Binder design on a GRAM domain: worked rounds against a charged strand and a greasy loop

The surface covered here has two characters. One part is strand, rich in lysine and arginine with a tyrosine among them; the other is loop, with a run of leucine, prolines, phenylalanine and isoleucine. It belongs to a GRAM domain-containing protein from Shewanella, and the binder is a nanobody of 122 residues. Every structure here is a computed model, and every effect on binding is a calculated interface score, not a laboratory measurement.

Target sequence: MATEYIRSTHAIVHKGMARADGRLTLTEEALCFEPLNKGFGLGPYRLPLGDIIKVETYSLPPFIPEGIKVSLSDGSYRRFVMMDAQGWARLLQETLGA
Starting nanobody: EVQLQASGGGLVQAGGSLRLSCAASGSNSFILGWAWYRQSPGKERELVAKSYGEKTSYADSVKGRFTISNDAAKNTVDLQMNSLKPEDTAVYYCNAGVVYYVDGEEYDESVWGQGTQVTVSS

Predicted starting complex, target first:
Amino acid sequence: MATEYIRSTHAIVHKGMARADGRLTLTEEALCFEPLNKGFGLGPYRLPLGDIIKVETYSLPPFIPEGIKVSLSDGSYRRFVMMDAQGWARLLQETLGA
Amino acid sequence: EVQLQASGGGLVQAGGSLRLSCAASGSNSFILGWAWYRQSPGKERELVAKSYGEKTSYADSVKGRFTISNDAAKNTVDLQMNSLKPEDTAVYYCNAGVVYYVDGEEYDESVWGQGTQVTVSS
Repeated sequence: MATEYIRSTHAIVHKGMARADGRLTLTEEALCFEPLNKGFGLGPYRLPLGDIIKVETYSLPPFIPEGIKVSLSDGSYRRFVMMDAQGWARLLQETLGA
Repeated sequence: EVQLQASGGGLVQAGGSLRLSCAASGSNSFILGWAWYRQSPGKERELVAKSYGEKTSYADSVKGRFTISNDAAKNTVDLQMNSLKPEDTAVYYCNAGVVYYVDGEEYDESVWGQGTQVTVSS
């Protein structure tokens, strides 16, 4: 069954020194990241909402602009940089029923 | 567990040059980027120069006079300061964004060195 998205944006995923541009999409079931260039091994990612335990804004000035850090139940996390990171964090927190 | 040690400050006459160095120590970590900040009395700490990836950037007040460079093999960053002016007088701080791993889990943090005084006499 097709699932319409709630919000979608261009985002940059960060892992260690690696980063990749892509599209971050929130649906009713998951937060999904589709990279523009799959050659870097960063994504695609599908983070079911039930696996997400915390969302917070994140930055590491002056190096990494404001984005979000999404913590998962297995102890891992994903970091995404996008426009309106605070709005994204608030939206995800609300969607998770916080 | 990364520590930064800055050196190279001192007293210099206007028009002179000075080279600051900052070395990172610690194991099992990678440097995302380097930055130099400075703070004059009564003012907020300001970003002077940064190196992140293959790009560098500078505050307008130091462009053309200061050069940031790093050596990945030595885990060091330098700030070459030429044509120094009395208004460059400040405590200079090196800063690094670092990534490290504990049991396969990735962490990052901003790490600061102690300040080094640069004084430019007229």

Numbering runs sequentially along each chain. On the target, the strands supply His14, Lys15, Arg19, Lys69, Tyr77 and Arg79, and the loops supply Gly16, Met17 and Leu60 to Ile64. In the starting model, the binder's Tyr37, Leu47 and Lys50 lie against target Pro62, while its Glu106 and Asp108 form salt bridges with target Arg79. Each round edits the working design, which changes only when predicted binding improves.

1. Problem: The first round makes G33D/Y52I/E109R, in CDR1, CDR2 and CDR3. What becomes of predicted binding? Solution: It is greatly reduced, and the edits are dropped. Gly33 grazes target Phe63, Tyr52 hydrogen-bonds to Arg19 and rests on Arg19 and Phe63, and Glu109 brushes Leu60. With the edits, the model finds no reliable placement. A charged side chain facing Phe63 may be part of the trouble, but the three edits cannot be separated.

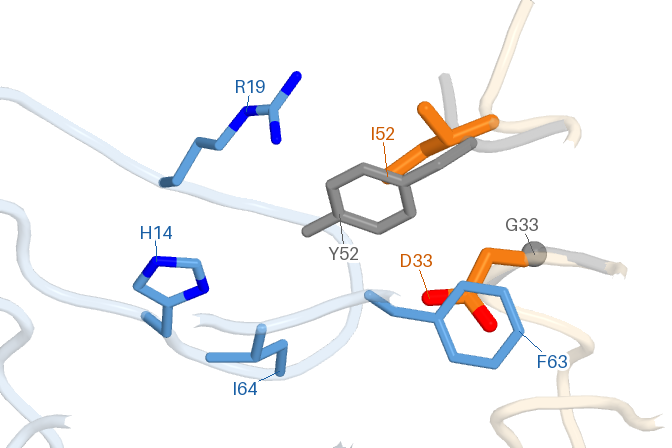
Close-up of Y52I and G33D laid onto the earlier design's pose, with the old side chains gray, the new ones orange and target residues His14, Arg19, Phe63 and Ile64 blue. These views use one predicted model apiece and draw its polar contacts as dashes; the description keeps to bonds found in a majority of the models.

2. Problem: From the unchanged working design, F30D/G97L alters CDR1 and CDR3. Does the pair help? Solution: Predicted binding is reduced, so the pair is not kept. Phe30 only brushes target Met17, and Asp30 has no lasting contact. Leu97 rests on Leu60 and Phe63, which Gly97 merely grazes. The added nonpolar contact evidently does not pay for the whole change, though which edit costs more is unclear.

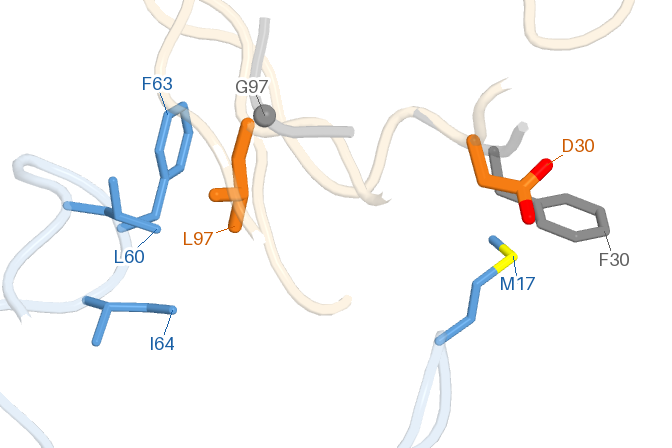
Close-up of G97L and F30D beside target residues Met17, Leu60, Phe63 and Ile64.

3. Problem: G97T/E105G changes two CDR3 positions. How does the interface respond? Solution: Predicted binding is greatly reduced; the working design stays. Gly97 lightly meets target Leu60 and Phe63, and Glu105 lightly meets Gly75 and Ser76. The edited version yields no trustworthy pose. Losing the negative charge at 105, near a basic surface, may contribute, but threonine at 97 could equally be at fault.

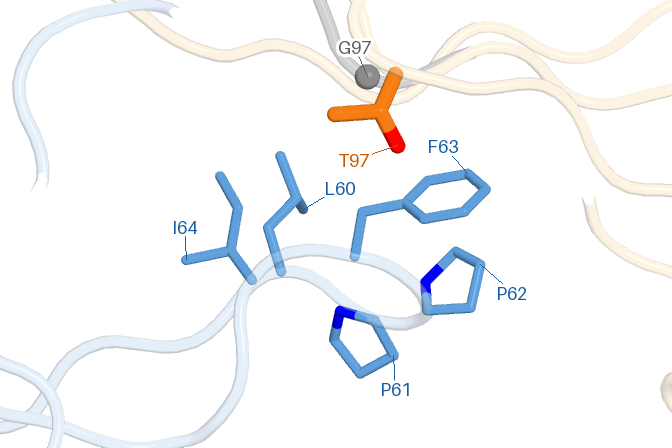
Close-up of G97T beside target residues Leu60, Pro61, Pro62, Phe63 and Ile64.

4. Problem: G97L is now made alone. What does leucine do by itself? Solution: Predicted binding is reduced, and glycine remains. Yet Leu97 gains contact with target Leu60 and Phe63, and the binder's Glu106 newly rests against Gly16. These contacts do not explain the loss. They do show that a greasy side chain on a greasy patch is no guarantee of a better score.

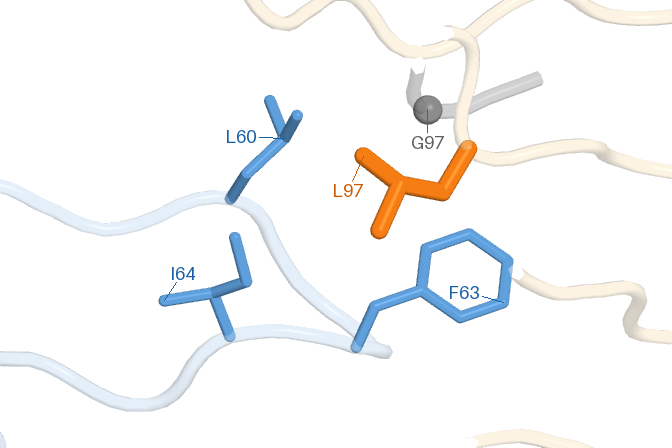
Close-up of G97L beside target residues Leu60, Phe63 and Ile64.

5. Problem: G33S/S51G swaps a small residue in CDR1 and another in CDR2. Is so modest a change tolerated? Solution: No: predicted binding is greatly reduced, and neither edit is retained. Gly33 and Ser51 each just touch target Phe63, and the edited model loses any dependable pose. Even serine's small side chain may be too much at 33, although S51G shares the result.

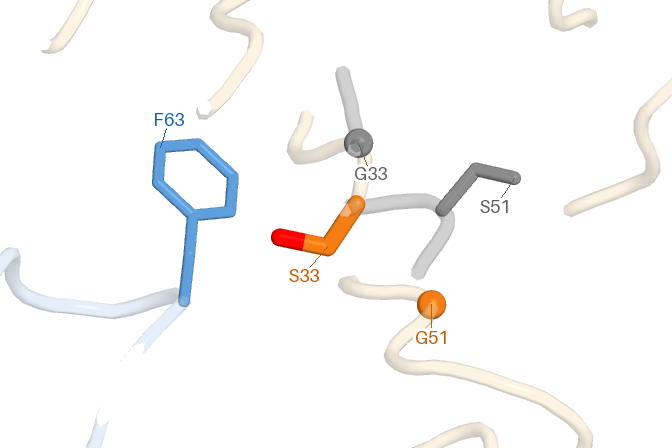
Close-up of G33S and S51G beside target residue Phe63.

6. Problem: D108Y replaces an acid in CDR3 with a large aromatic. Which serves better? Solution: Predicted binding is unchanged, so Asp108 stays. It rests on target Leu60 and forms a salt bridge with Arg79. Tyr108 gives up that bridge, but its side chain hydrogen-bonds to the backbone of Gly16 and lies against Leu60, Ile64 and Arg79. The binder's Glu105 also gains a salt bridge with Lys69 and contact with Tyr77. Tyrosine's size and polarity plausibly make up for the lost charge.

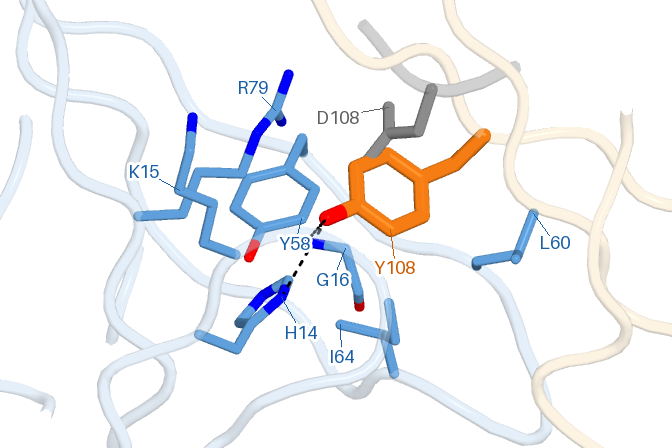
Close-up of D108Y beside target residues His14, Lys15, Gly16, Tyr58, Leu60, Ile64 and Arg79.

7. Problem: G53Y puts an aromatic into CDR2 where glycine has no lasting contact. Does it earn its place? Solution: Predicted binding stays level, and the edit is not adopted. Tyr53 hydrogen-bonds through its side chain to the backbone of target Met17 and rests against Met17 and Arg19. Why these additions bring no gain is not visible in the contacts.

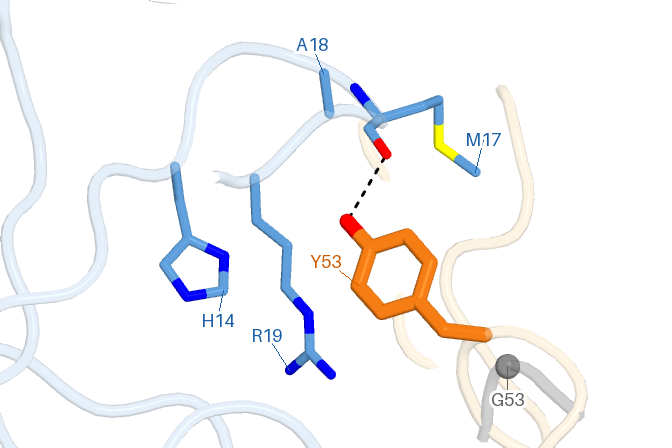
Close-up of G53Y beside target residues His14, Met17, Ala18 and Arg19.

8. Problem: G33K tests a long, positively charged side chain in CDR1. Can the interface hold it? Solution: Predicted binding is greatly reduced, and Gly33 is kept. Glycine just skims target Phe63; with lysine, no pose can be trusted. As the only edit, G33K carries the blame. Its bulk, its charge or both probably suit this spot poorly.

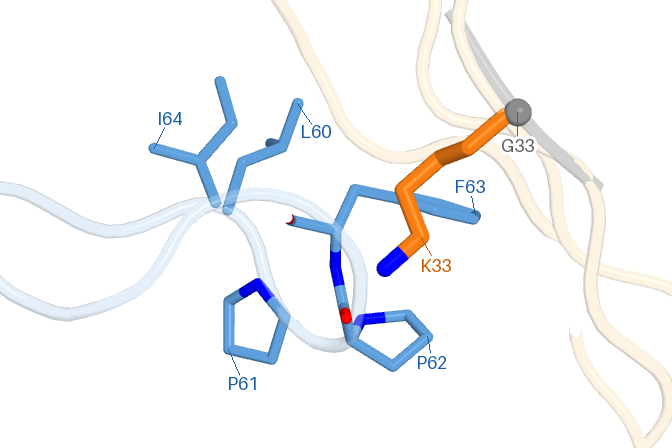
Close-up of G33K laid onto the earlier design's pose, beside target residues Leu60, Pro61, Pro62, Phe63 and Ile64.

9. Problem: Y52L removes a CDR2 aromatic and its hydroxyl. What is lost? Solution: Nothing overall, since predicted binding is unchanged; Tyr52 remains. Leu52 loses the hydrogen bond and packing with target Arg19 but still rests on Phe63. Elsewhere, the binder's Leu32 reaches Ile64 and its Asn95 reaches Phe63. The retained nonpolar contact with Phe63, along with these gains, may offset the loss at Arg19.

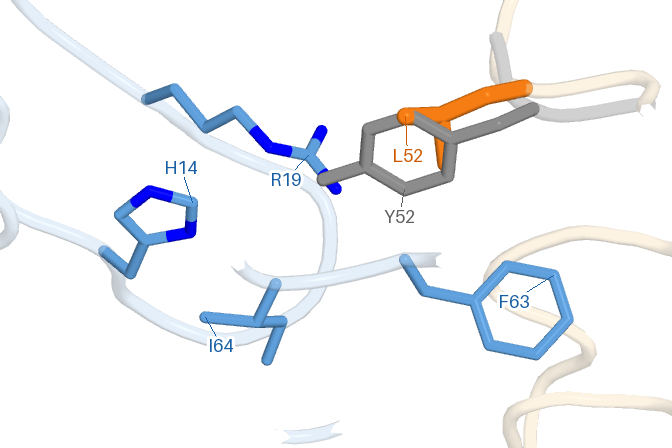
Close-up of Y52L beside target residues His14, Arg19, Phe63 and Ile64.

10. Problem: F30D/D108Y pairs an acid in CDR1 with an aromatic in CDR3. How do they fare together? Solution: Predicted binding is improved, and both enter the working design. Asp30 now rests on target Met17. Tyr108 again exchanges the Arg79 salt bridge for a side-chain hydrogen bond to the Gly16 backbone and contact with Leu60, Ile64 and Arg79. Val99 gains Met17, while Glu105 gains a salt bridge with Lys69 and contact with Tyr77. D108Y alone was neutral, so the credit belongs to the pair; F30D has not been tested alone.

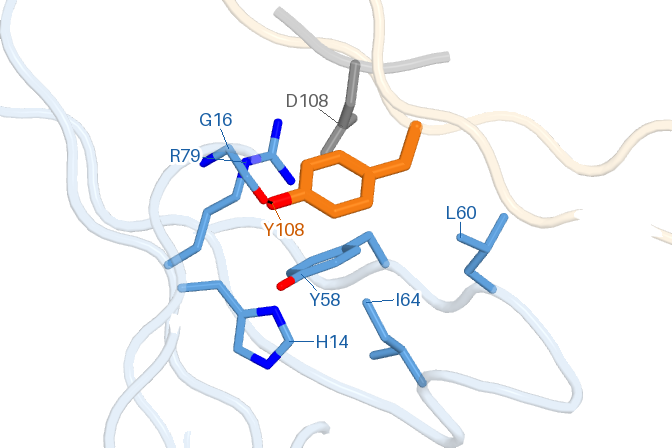
Close-up of D108Y beside target residues His14, Gly16, Tyr58, Leu60, Ile64 and Arg79.

11. Problem: On the new working design, L32I/G33Y edits neighbors in CDR1. Do they fit? Solution: Predicted binding is greatly reduced, and both are discarded. Leu32 rests on target Met17 and Gly33 lightly meets Phe63, but the edited model offers no dependable pose. Added size at 33 is again a plausible cause, though L32I cannot be cleared.

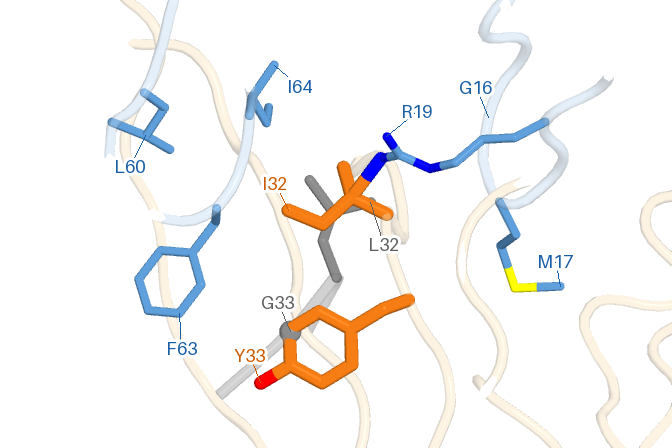
Close-up of L32I and G33Y beside target residues Gly16, Met17, Arg19, Leu60, Phe63 and Ile64.

12. Problem: E54A/Y101W/E106M touches CDR2 once and CDR3 twice. What is the net effect? Solution: Predicted binding is reduced, and the working design stands. Residue 54 lacks lasting contact either way, and Trp101 loses Tyr101's light touch on target Gly16 and Met17. Met106 keeps the backbone hydrogen bonds to Tyr77 and Arg79 but loses the salt bridge with Arg79 and the side-chain hydrogen bond to the Gly16 backbone. Methionine's lack of charge is a likely factor, not an isolated one.

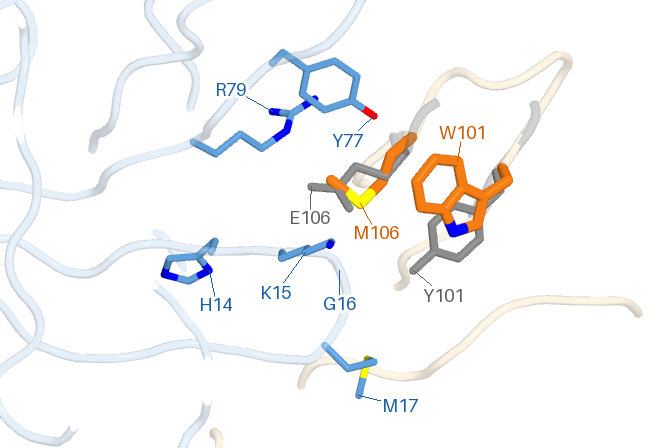
Close-up of E106M and Y101W beside target residues His14, Lys15, Gly16, Met17, Tyr77 and Arg79.

13. Problem: D30S/E54G/Y108D returns aspartate to 108 and changes two other loop positions. Is anything gained? Solution: Predicted binding is reduced, so none is kept. Ser30 only skims target Met17, and residue 54 stays out of contact. Asp108 bridges Arg79, hydrogen-bonds to Tyr58 and rests on Tyr58 and Leu60, but gives up Gly16 and Ile64. Glu105 also loses Lys69 and Tyr77. The smaller acid probably covers less surface than tyrosine, though the result belongs to all three edits.

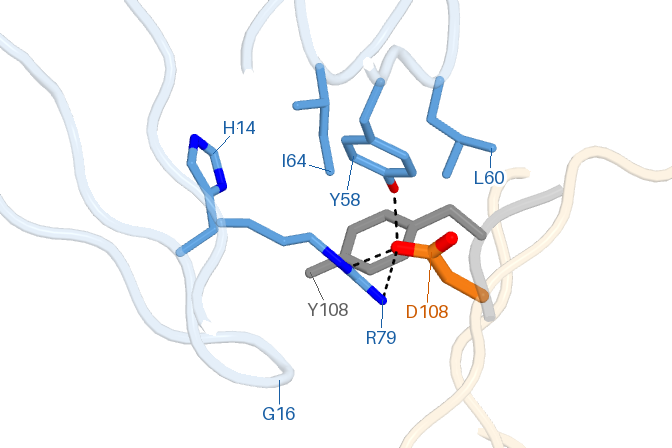
Close-up of Y108D beside target residues His14, Gly16, Tyr58, Leu60, Ile64 and Arg79.

14. Problem: I31W/E109W installs two tryptophans, in CDR1 and CDR3. Does the bulk find a use? Solution: Predicted binding is reduced, and both are rejected. Position 31 still just grazes target Met17 and position 109 Leu60, while Tyr108 loses its contact with Leu60. Large side chains that gain no firm contact may simply disturb their surroundings.

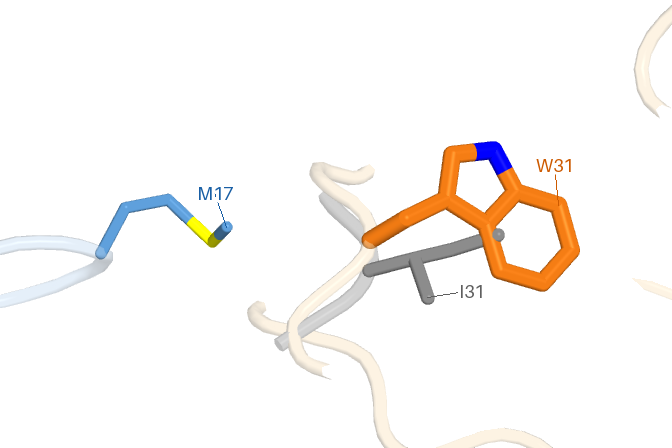
Close-up of I31W beside target residue Met17.

15. Problem: G97L/E106D/S110T makes three CDR3 edits at once. Where does this lead? Solution: Predicted binding is improved, and all three join the working design. Leu97 rests on target Leu60, Phe63 and Ile64, and Thr110 on Leu60 and Phe63. Asp106 keeps its side-chain hydrogen bond to the Gly16 backbone, but its salt bridge with Arg79 is absent here. Wider nonpolar cover of the loop may explain the gain. G97L alone was harmful in the starting design, so the credit is shared.

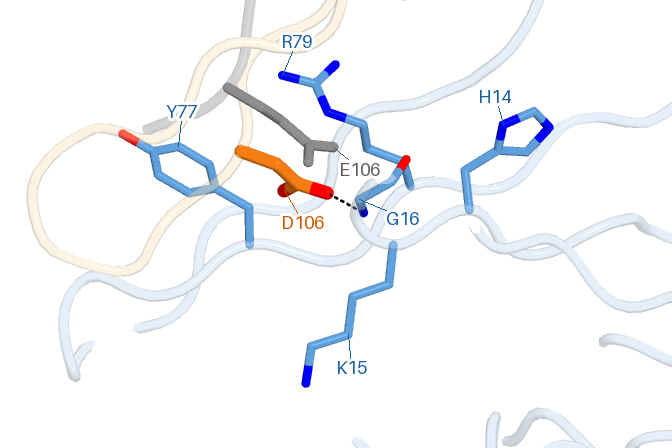
Close-up of E106D beside target residues His14, Lys15, Gly16, Tyr77 and Arg79.

16. Problem: E105D shortens an acid in CDR3. Does length matter? Solution: Predicted binding is unchanged, and Glu105 stays. Glutamate rests on target Ser76 and Tyr77; aspartate forms a salt bridge with Lys69 and hydrogen-bonds to Tyr77 while resting on it. The shared negative charge may be why the two are interchangeable.

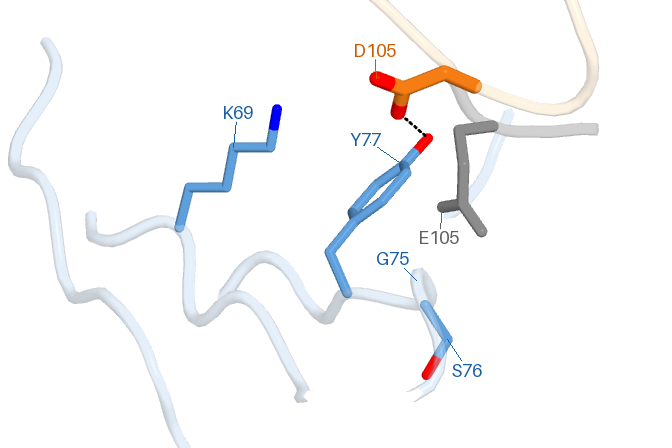
Close-up of E105D beside target residues Lys69, Gly75, Ser76 and Tyr77.

17. Problem: Y101W enlarges a CDR3 aromatic, this time alone. Is bigger better? Solution: Predicted binding is improved, and Trp101 is carried forward. Tyr101 rests on target Gly16; Trp101 covers Lys15 as well. Asp106 gains a hydrogen bond to Tyr77, while Tyr52 loses contact with Arg19. Tryptophan's larger aromatic face probably suits this spot.

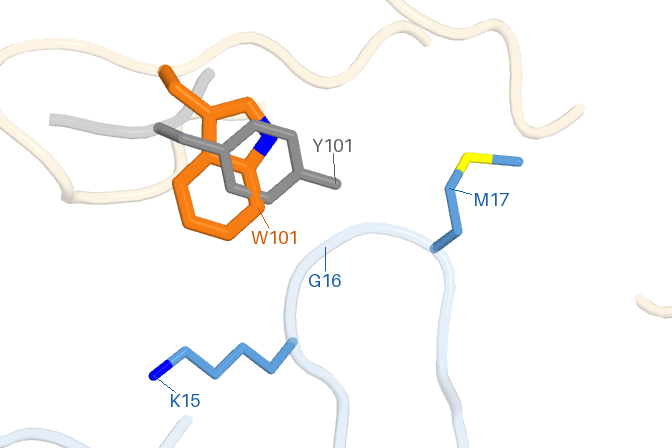
Close-up of Y101W beside target residues Lys15, Gly16 and Met17.

18. Problem: Y52L returns, now on the updated working design. Is it still neutral? Solution: No: predicted binding is greatly reduced, and Tyr52 is kept. Tyrosine rests on target Phe63, whereas the leucine version has no reliable pose. The old contacts do not explain so large a drop. The same edit was harmless in the starting design, so its effect depends on its surroundings.

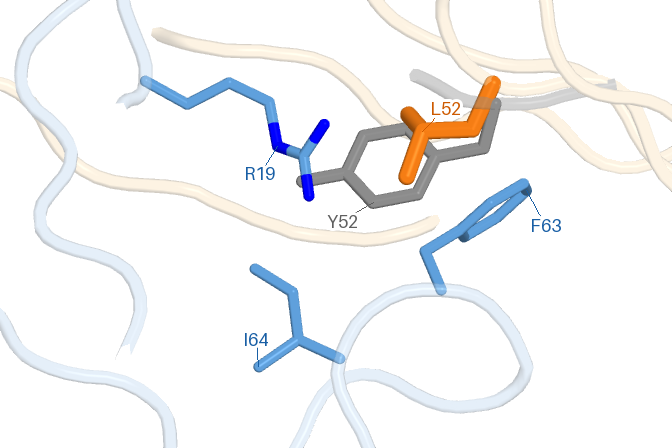
Close-up of Y52L laid onto the earlier design's pose, beside target residues Arg19, Phe63 and Ile64.

The best design overall is the one from round 17, with F30D, G97L, Y101W, E106D, D108Y and S110T. Its predicted binding is far better than the starting design's.

Final nanobody: EVQLQASGGGLVQAGGSLRLSCAASGSNSDILGWAWYRQSPGKERELVAKSYGEKTSYADSVKGRFTISNDAAKNTVDLQMNSLKPEDTAVYYCNALVVYWVDGEDYYETVWGQGTQVTVSS

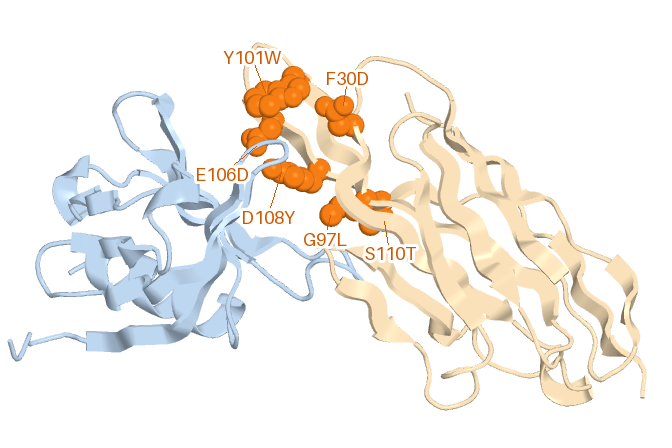
The whole final complex, with the target pale blue, the binder pale orange and the side chains that differ from the start shown as orange spheres.

What does this target want from a binder? The predictions favor a CDR3 that serves both halves of the surface. Toward the basic strands, they favor acids at 105 and 106: in the final model Glu105 pairs with target Lys69 and Asp106 with Arg79. Either acid serves at 105, while the losses with glycine at 105 and methionine at 106 came alongside other edits. Tryptophan at 101, over Lys15 and Gly16, is the clearest single gain, although it also appeared in a losing trio. Tyrosine at 108 reaches Gly16, Leu60 and Arg79, but helped only when paired with F30D.

Toward the loop, nonpolar contact with Leu60 and Phe63 is favored from Leu97 and Thr110, with the caution that leucine at 97 lost when introduced alone. Tyr37, Leu47 and Lys50 hold Pro62 throughout and were never varied, so their importance is inferred only from contact. Tyr52 is best kept in the final design.

The firmest warning concerns position 33: keep glycine. Lysine fails there alone, and aspartate, serine and tyrosine all fail in company. Bulk at 31 and 109 also looks unpromising, though those two tryptophans were tested only together. The broader lesson is to retest edits as the design changes, because the same substitution can score differently in new surroundings.